Substitutions in a nanobody directed at janus-B

The target is sex-regulated protein janus-B, from Rhabditida.

Target sequence: MSLRNVPDVDIDPEGVFKYIMIKVTAKQTSEEKMIVRGYKHCKWHKNIFKQTEKEIGASFSLKCVGGGRIMHEPQKKSLFVYGYSQRYGPAKHEQTVNLLQKKYPEYKITYSYEGY

Starting nanobody, numbered sequentially rather than by an antibody scheme: EVKLVESGGGLVQPGGSLRLSCAASGFISSIDVTGWYRQTPGKQRDLVADIFIFGYKSYGDSVKGRFTISRDNTKNTVYLQMNSLKPEDTAVYYCAAELISSDDEEYWGQGTQVTVSS

Folding the sequences together gives this model.
Amino acid sequence: MSLRNVPDVDIDPEGVFKYIMIKVTAKQTSEEKMIVRGYKHCKWHKNIFKQTEKEIGASFSLKCVGGGRIMHEPQKKSLFVYGYSQRYGPAKHEQTVNLLQKKYPEYKITYSYEGY
Amino acid sequence: EVKLVESGGGLVQPGGSLRLSCAASGFISSIDVTGWYRQTPGKQRDLVADIFIFGYKSYGDSVKGRFTISRDNTKNTVYLQMNSLKPEDTAVYYCAAELISSDDEEYWGQGTQVTVSS
Repeated sequence: MSLRNVPDVDIDPEGVFKYIMIKVTAKQTSEEKMIVRGYKHCKWHKNIFKQTEKEIGASFSLKCVGGGRIMHEPQKKSLFVYGYSQRYGPAKHEQTVNLLQKKYPEYKITYSYEGY
Repeated sequence: EVKLVESGGGLVQPGGSLRLSCAASGFISSIDVTGWYRQTPGKQRDLVADIFIFGYKSYGDSVKGRFTISRDNTKNTVYLQMNSLKPEDTAVYYCAAELISSDDEEYWGQGTQVTVSS
């Protein structure tokens, strides 16, 4: 799997769930990008990281650079990014919003560093 | 030091109502009460309802429209109003909290039995 084929954003289609921001580095080329992952079935931020490691494979080096929660309300076409990961600290939610906006161009996407 | 106490369970006829309470005490700044789960013998715990700090609420499909979760921050208490109860709602109900000071720990109350039977 090339870095280009790693999705920039993979999040649940609805609900409130934990999310992390991951820096993905291709071991062969040192090329890197930031990706967003968040799933309700992942109870802990570390579960998201471990799942992503399995999915992406050994050709990449992954570093979690922070987390929080995402509230995804598709009926309102809204996403709200907030809080932090106790294990990884807060993600830079502005960066998360920028990535989300590319996938959801018609959405209202906001953030806050408050909450957990 | 932190205690999470469920109450309000009991025996009720089909169509009846119960209100469950989950009260947090002790060093409550170290936990975040997140919602209600239920478990029947031989099954995994199922999500019943979640409540989040910014007011978002979600419900399991089988209880949507019948149950309402709410929070009273002045009492550090989360409630589950259960209306139009059915025999399939019979379960032990647990409130859940995340331990904020830890990386991957959750905290559960002791559980309260709800039995819906004629």

All structures and binding outcomes here are computed, not measured.

Step 1. With p.Ser101Gly and p.Glu105Asp in CDR3, predicted affinity falls sharply from that of the starting design, the initial baseline. Binder Ser101 and Glu105 only graze target Gln86 and Trp44, respectively. The variant cannot be placed reliably on the target, and such light contacts do not explain so large a loss.

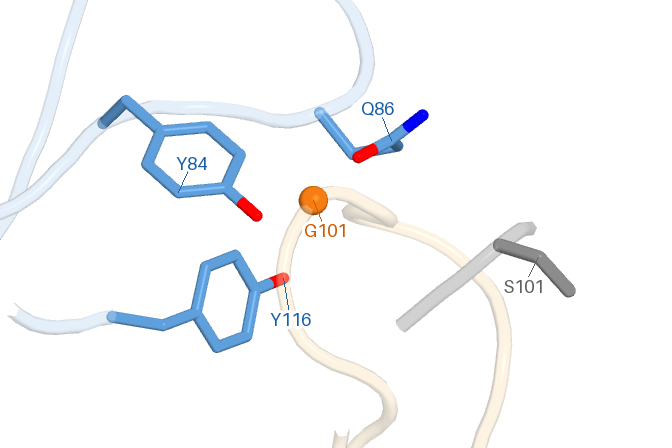
Mutation p.Ser101Gly, overlaid on the baseline pose, with the old side chain gray, the new residue orange and target Tyr84, Gln86 and Tyr116 blue. Only one of the repeated predictions is pictured each time, with dashes for its possible hydrogen bonds; the text goes by what most predictions agree on, which may be fewer bonds.

Step 2. Combining p.Tyr56Trp with p.Asp103His brings a large fall in predicted affinity. In the baseline, CDR2 Tyr56 rests against target Gly15, Val16, Met71 and Glu73, and CDR3 Asp103 against target Arg87. The variant has no dependable pose. An oversized indole or the loss of an acid beside arginine could be responsible.

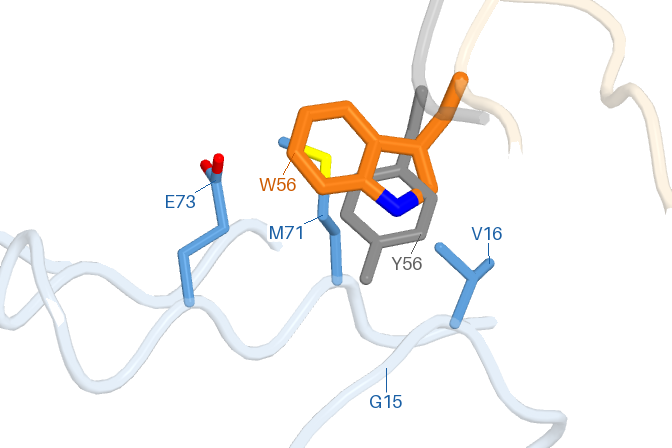
Mutation p.Tyr56Trp beside target Gly15, Val16, Met71 and Glu73.

Step 3. After p.Asp32Phe and p.Glu98Trp, predicted affinity falls steeply. CDR1 Asp32 has no stable partner, but CDR3 Glu98 forms salt bridges with target Lys18 and Arg69. Tryptophan cannot form these, which is a plausible cause, although the variant's placement is uncertain and neither mutation is tested alone.

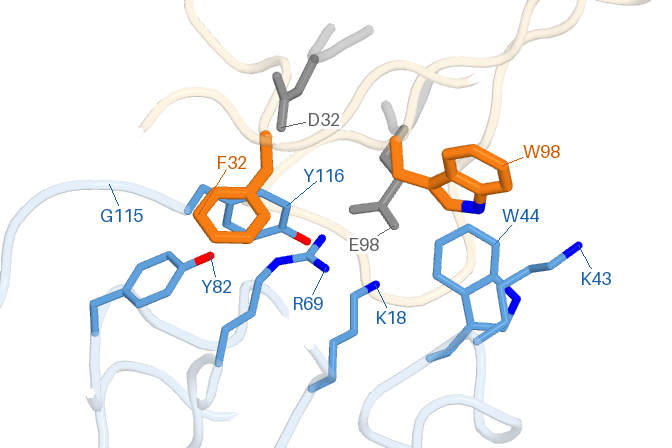
Mutations p.Asp32Phe and p.Glu98Trp, overlaid on the baseline pose near target Lys18, Lys43, Arg69 and Tyr82.

Step 4. The mutations p.Tyr56Phe, p.Ser102Arg and p.Glu105Ser together lower predicted affinity greatly. Binder Tyr56 loses its hydroxyl, while Ser102 and Glu105, which merely brush target Gln86 and Trp44, give way to residues that make CDR3 less negative. That shift may suit the target's lysines and arginines poorly, but no reliable pose is available to confirm it.

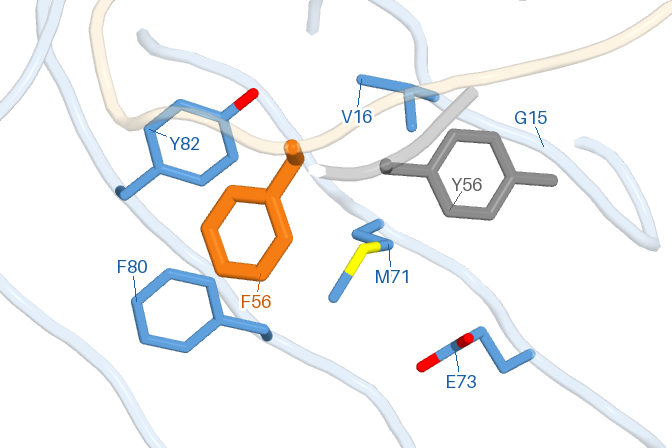
Mutation p.Tyr56Phe with target Val16, Met71, Glu73, Phe80 and Tyr82.

Step 5. Under p.Ile100Leu and p.Glu106Asp, predicted affinity holds about steady. Binder Ile100 skims target Tyr84 and Tyr116, whereas Leu100 settles against target Tyr82 and Gly115. The shorter acid at binder position 106 keeps the salt bridge to target Lys43. The pair offers no net advantage, so the starting design remains the baseline.

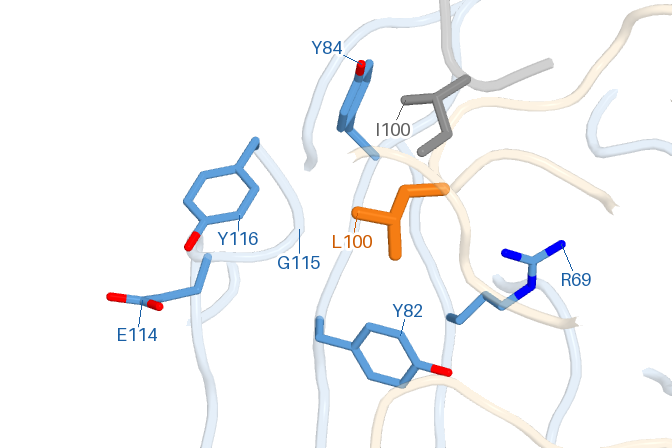
Mutation p.Ile100Leu near target Tyr82, Tyr84, Gly115 and Tyr116, with the old binder overlaid on the new pose.

Step 6. With p.Val33Arg, p.Ser101Gly and p.Ser102Val, predicted affinity rises. Binder position 33 has no lasting contact before or after. Both serines lightly touch target Gln86; in their place, Gly101 grazes target Tyr84, Gln86 and Tyr116, and Val102 grazes Tyr116. Elsewhere, binder Asp32 and Ile100 now pack against target Tyr116, and binder Asp103 leaves target Arg87 to take over the salt bridge from binder Glu98 to target Lys18. The benefit may thus come from a rearranged loop, which glycine's flexibility could permit, although step 1 shows that Gly101 does not guarantee a gain. All three mutations enter the baseline.

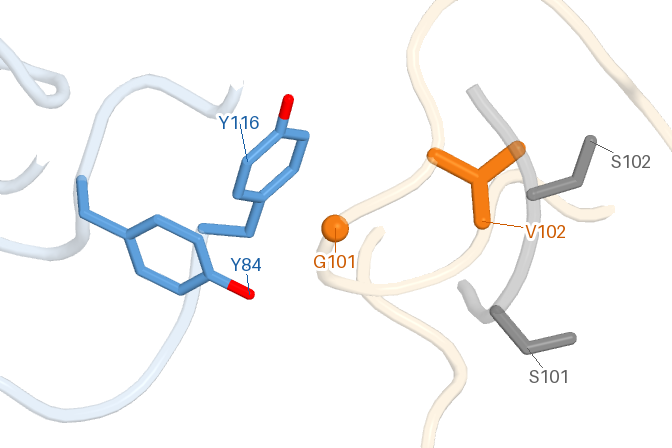
Mutations p.Ser101Gly and p.Ser102Val near target Tyr84 and Tyr116, with the old binder overlaid on the new pose.

Step 7. Introducing p.Ile100Leu and p.Val102Ala produces a large rise in predicted affinity. Binder Leu100 retains isoleucine's contacts with target Tyr84 and Tyr116 and adds Tyr82, Gly83 and Gly115. Binder Ala102 exchanges valine's glancing contact for a backbone hydrogen bond to target Lys18. Binder Asp32 moves from target Tyr116 to Arg69 and hydrogen-bonds to Tyr82, binder Glu98 regains target Lys18, and binder Phe54 loses target Glu114 and Gly115. Leucine, which branches farther from the backbone, seems to fit this tyrosine and glycine surface better. It brings no net gain in step 5, however, so its neighbours probably matter. Both mutations are carried forward.

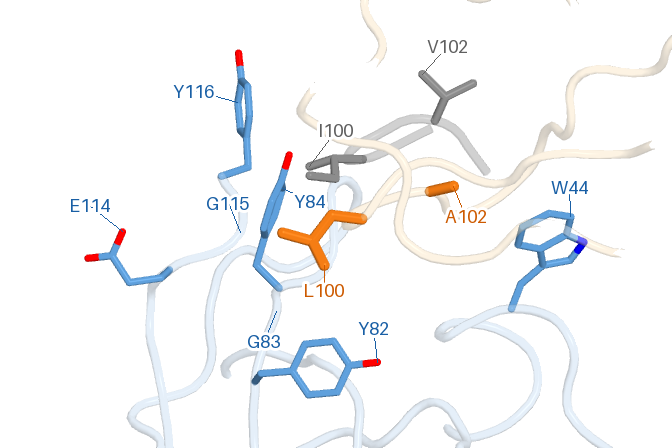
Mutations p.Ile100Leu and p.Val102Ala with target Tyr82, Gly83, Tyr84, Gly115 and Tyr116.

Step 8. When p.Phe52Trp accompanies p.Asp103Ser, predicted affinity falls far below the new baseline. There, binder Asp103 hydrogen-bonds to the backbone of target His45, Gln86 and Arg87 and to the His45 and Ser85 side chains. Ser103 only brushes target Trp44 and Gln86. Binder Trp52 keeps phenylalanine's contact with target Val16 but not with Arg69. The lost network is the likelier cause, since a short, neutral hydroxyl cannot accept hydrogen bonds as extensively as a carboxylate.

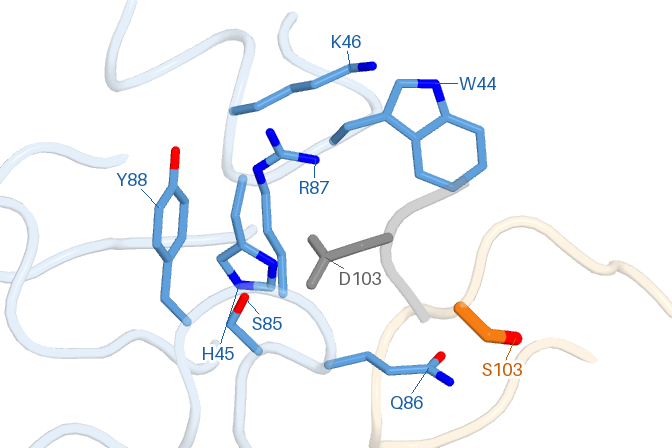
Mutation p.Asp103Ser among target Trp44, His45, Ser85, Gln86 and Arg87.

Step 9. The pair p.Gly101Pro and p.Asp103Leu sends predicted affinity sharply down. Binder Gly101 shares a backbone hydrogen bond with target Gln86, whereas Pro101, rigid and lacking an amide hydrogen, leans on target Tyr84. Binder Leu103 touches target Gln86 without any of aspartate's hydrogen bonds, and binder Leu100 loses target Gly83 and Tyr84. New backbone bonds from binder Ala102 to target Tyr84 and Gln86 apparently cannot compensate.

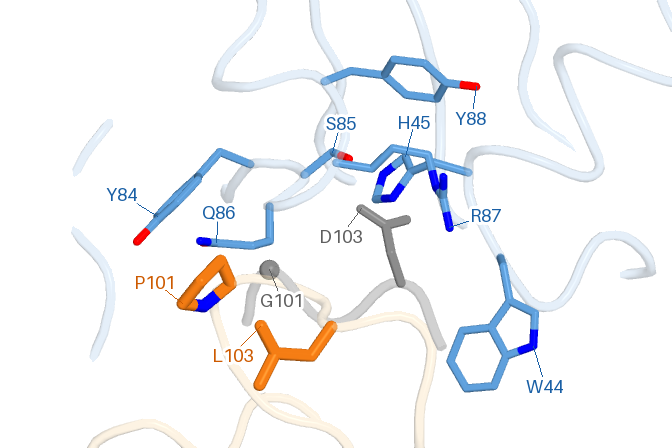
Mutations p.Asp103Leu and p.Gly101Pro with target His45, Tyr84, Ser85, Gln86 and Arg87.

Step 10. After p.Ile53Arg and p.Leu99Glu, predicted affinity rises. Binder Ile53 lies against target Tyr82, while Arg53 finds no consistent partner. Binder position 99, previously unengaged, gains a backbone hydrogen bond to target Arg69. Binder Phe54 recovers target Glu114, and binder Glu98 adds a salt bridge to target Lys43, although binder Arg33 now brings a like charge near that lysine. An extra acid may suit this basic region, but neither new side chain makes a steady contact, so the effect may be indirect. Both mutations join the baseline.

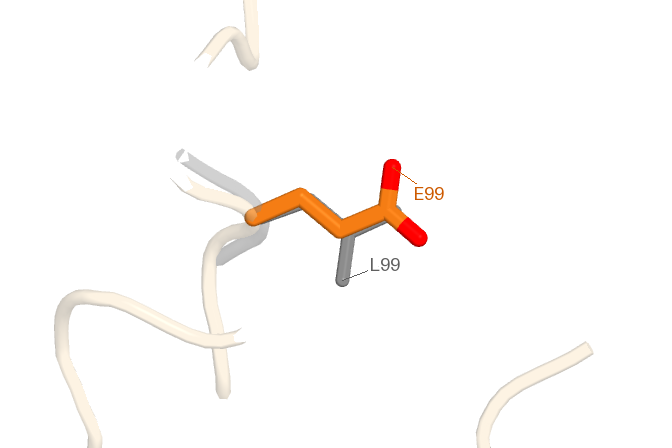
Mutation p.Leu99Glu, with no target residue near enough to be drawn.

Step 11. For p.Gly101Ile with p.Asp103Met, the fall in predicted affinity is large. Binder Ile101 contacts target Tyr84 and Gln86 but lacks glycine's backbone bond, and binder Met103 replaces the aspartate network with simple packing against target Gln86. Binder Arg53 gains a salt bridge to target Glu114, while binder Glu98 loses its bridge to target Lys43. As in step 9, hydrophobic contact seems a poor substitute for hydrogen bonding here.

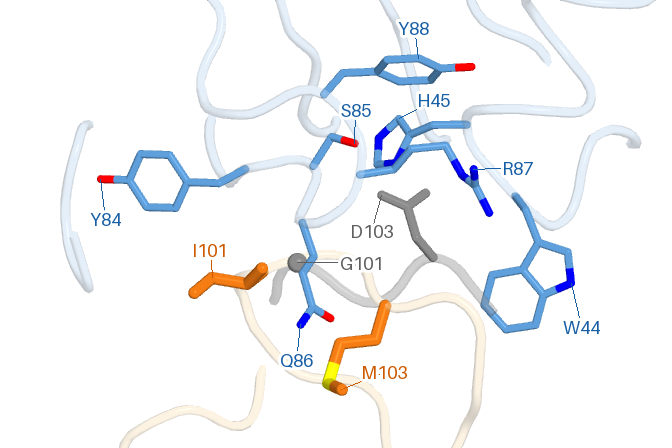
Mutations p.Asp103Met and p.Gly101Ile beside target His45, Tyr84, Ser85, Gln86 and Arg87.

Step 12. With p.Phe54Trp and p.Tyr56Leu in CDR2, predicted affinity falls steeply. Binder Phe54 sits against target Phe80, Tyr82 and Glu114, but Trp54 lies on target Tyr88, Gly89 and Pro90. Binder Leu56 leaves the patch around target Val16 and Met71 and scarcely reaches Tyr84. This change of partners suggests that the binder shifts when the original pair of rings no longer seats it.

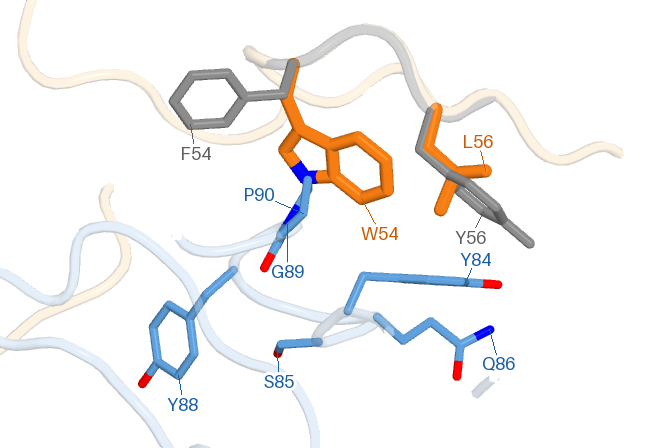
Mutations p.Phe54Trp and p.Tyr56Leu near target Tyr84, Tyr88, Gly89 and Pro90, with the old binder overlaid on the new pose.

Step 13. Together, p.Asp104Trp and p.Glu106Val lower predicted affinity. Binder Asp104 only skims target Trp44, and Trp104 packs against target Gln86. Binder Val106 cannot keep glutamate's salt bridge to target Lys43, which also loses its bridge to binder Glu98. The added aromatic contact probably does not repay the lost charge pairing.

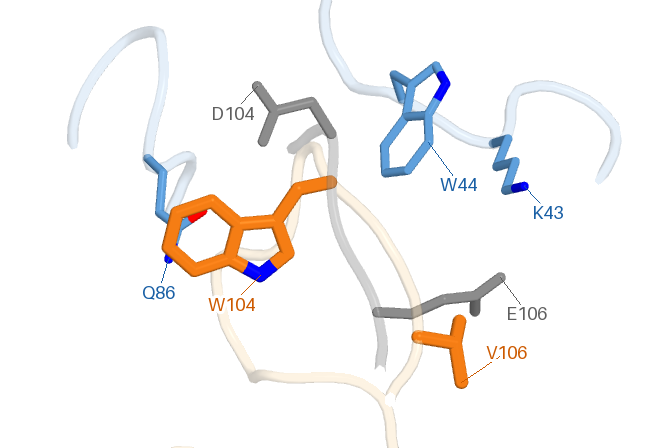
Mutations p.Asp104Trp and p.Glu106Val with target Lys43, Trp44 and Gln86.

Step 14. Under p.Phe52Ile and p.Glu106Asp, predicted affinity falls. Both binder positions keep their target partners, Val16 and Lys43 respectively. Binder Phe54 loses target Glu114 and binder Arg33 approaches the like-charged target Arg69, although binder Ala102 gains a backbone bond to target Lys18. Because Asp106 is tolerated in step 5, suspicion rests on the missing ring at position 52, but the contacts do not settle the matter.

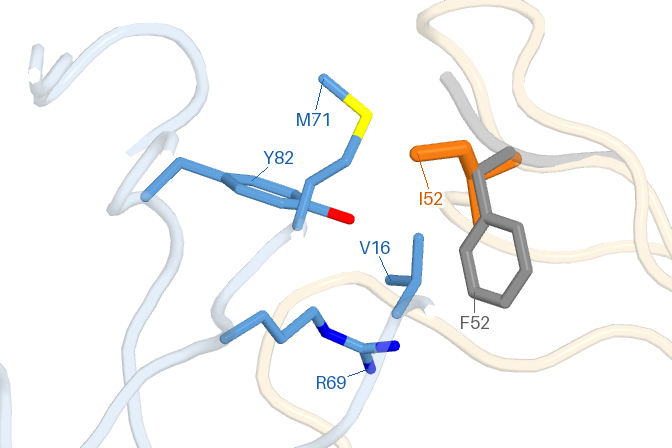
Mutation p.Phe52Ile beside target Val16, Arg69, Met71 and Tyr82.

Step 15. Pairing p.Asp32Gln with p.Tyr56Leu leads to a large fall in predicted affinity. In the baseline, binder Asp32 forms a salt bridge with target Arg69 and a hydrogen bond with target Tyr82. Glutamine lacks the charge, and leucine lacks the broad ring that binder Tyr56 lays across target Val16 and Met71. Either loss could matter, and the variant's pose is too uncertain to distinguish them.

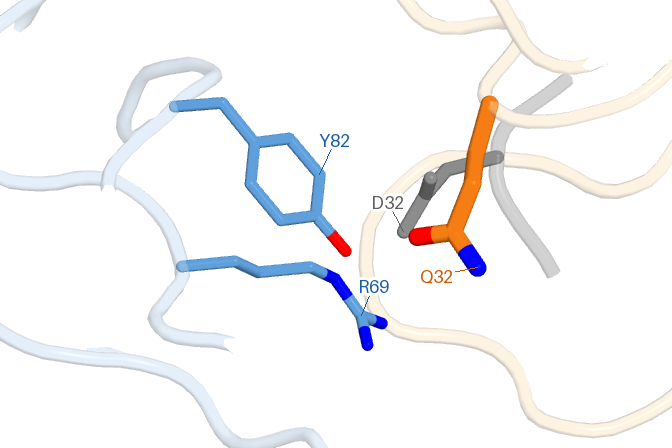
Mutation p.Asp32Gln with target Arg69 and Tyr82.

Step 16. With p.Leu100Ile and p.Gly101Tyr, predicted affinity falls far short of the baseline. Binder Ile100 keeps the backbone bond to target Arg69 and the packing against Tyr82 and Gly83, but loses Tyr84 and Gly115. Binder Tyr101 contacts target Tyr84 and Gln86 and preserves the backbone bond to the latter, so that bond alone is insufficient. Poorer packing or a crowded loop may outweigh a new salt bridge from binder Asp104 to target Arg87.

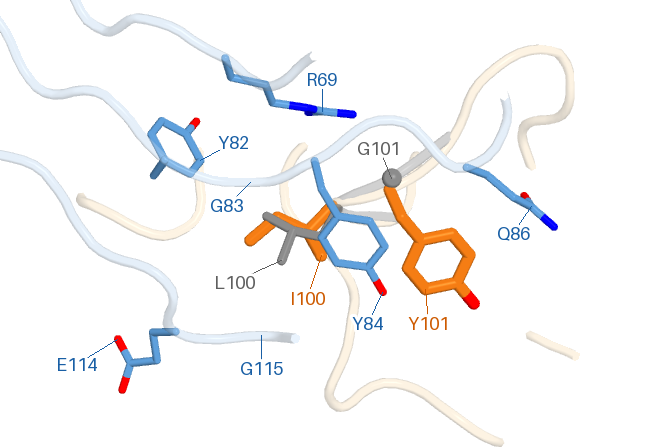
Mutations p.Leu100Ile and p.Gly101Tyr among target Arg69, Tyr82, Gly83, Tyr84, Gln86 and Gly115.

Step 17. The mutations p.Asp32Ser and p.Leu100Ile reduce predicted affinity greatly. No trustworthy pose emerges, so the explanation rests on the baseline. Serine cannot reproduce the salt bridge from binder Asp32 to target Arg69, and isoleucine may cover the surface around target Tyr82 less fully than leucine.

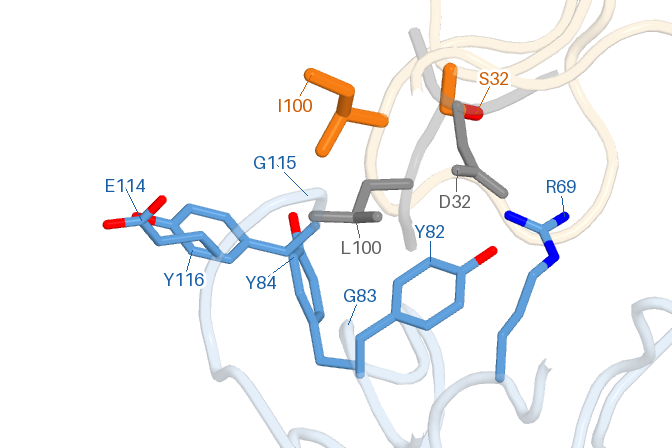
Mutations p.Leu100Ile and p.Asp32Ser with target Arg69, Tyr82, Tyr84 and Gly115.

The best design overall is the baseline set in step 10, whose predicted affinity is far above that of the start and whose interface is modelled with confidence. It carries p.Val33Arg, p.Ile53Arg, p.Leu99Glu, p.Ile100Leu, p.Ser101Gly and p.Ser102Ala.

Final sequence: EVKLVESGGGLVQPGGSLRLSCAASGFISSIDRTGWYRQTPGKQRDLVADIFRFGYKSYGDSVKGRFTISRDNTKNTVYLQMNSLKPEDTAVYYCAAEELGADDEEYWGQGTQVTVSS

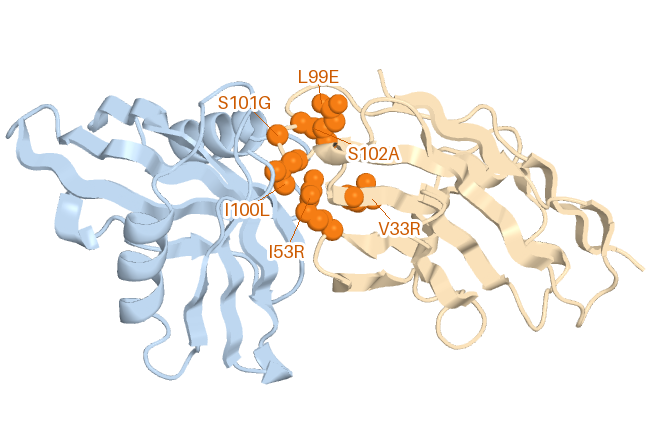
The final complex, with the target pale blue, the binder pale orange and side chains that differ from the start as orange spheres.

Because the mutations come in groups, preferences at single positions remain inferences. The predictions favor a binder that meets the target's basic residues with acids: Asp32 for target Arg69, Glu98 for target Lys18, Lys43 and Arg69, and an acid at position 106 for target Lys43. Within CDR3, they favor Leu100 against target Tyr82, Gly83, Tyr84 and Gly115, followed by the small Gly101 and Ala102, and then Asp103 to hydrogen-bond with target His45 and the Ser85 to Arg87 loop. In CDR2, they favor Phe52 against target Val16, Phe54 against target Phe80 and Tyr82, and Tyr56 across target Gly15, Val16, Met71 and Glu73.

The predictions disfavor variants that neutralize these acids, put proline or a bulky residue at binder position 101, return Leu100 to isoleucine, or alter the CDR2 rings. Added hydrophobic contact is not expected to make up for lost salt bridges and hydrogen bonds at this site.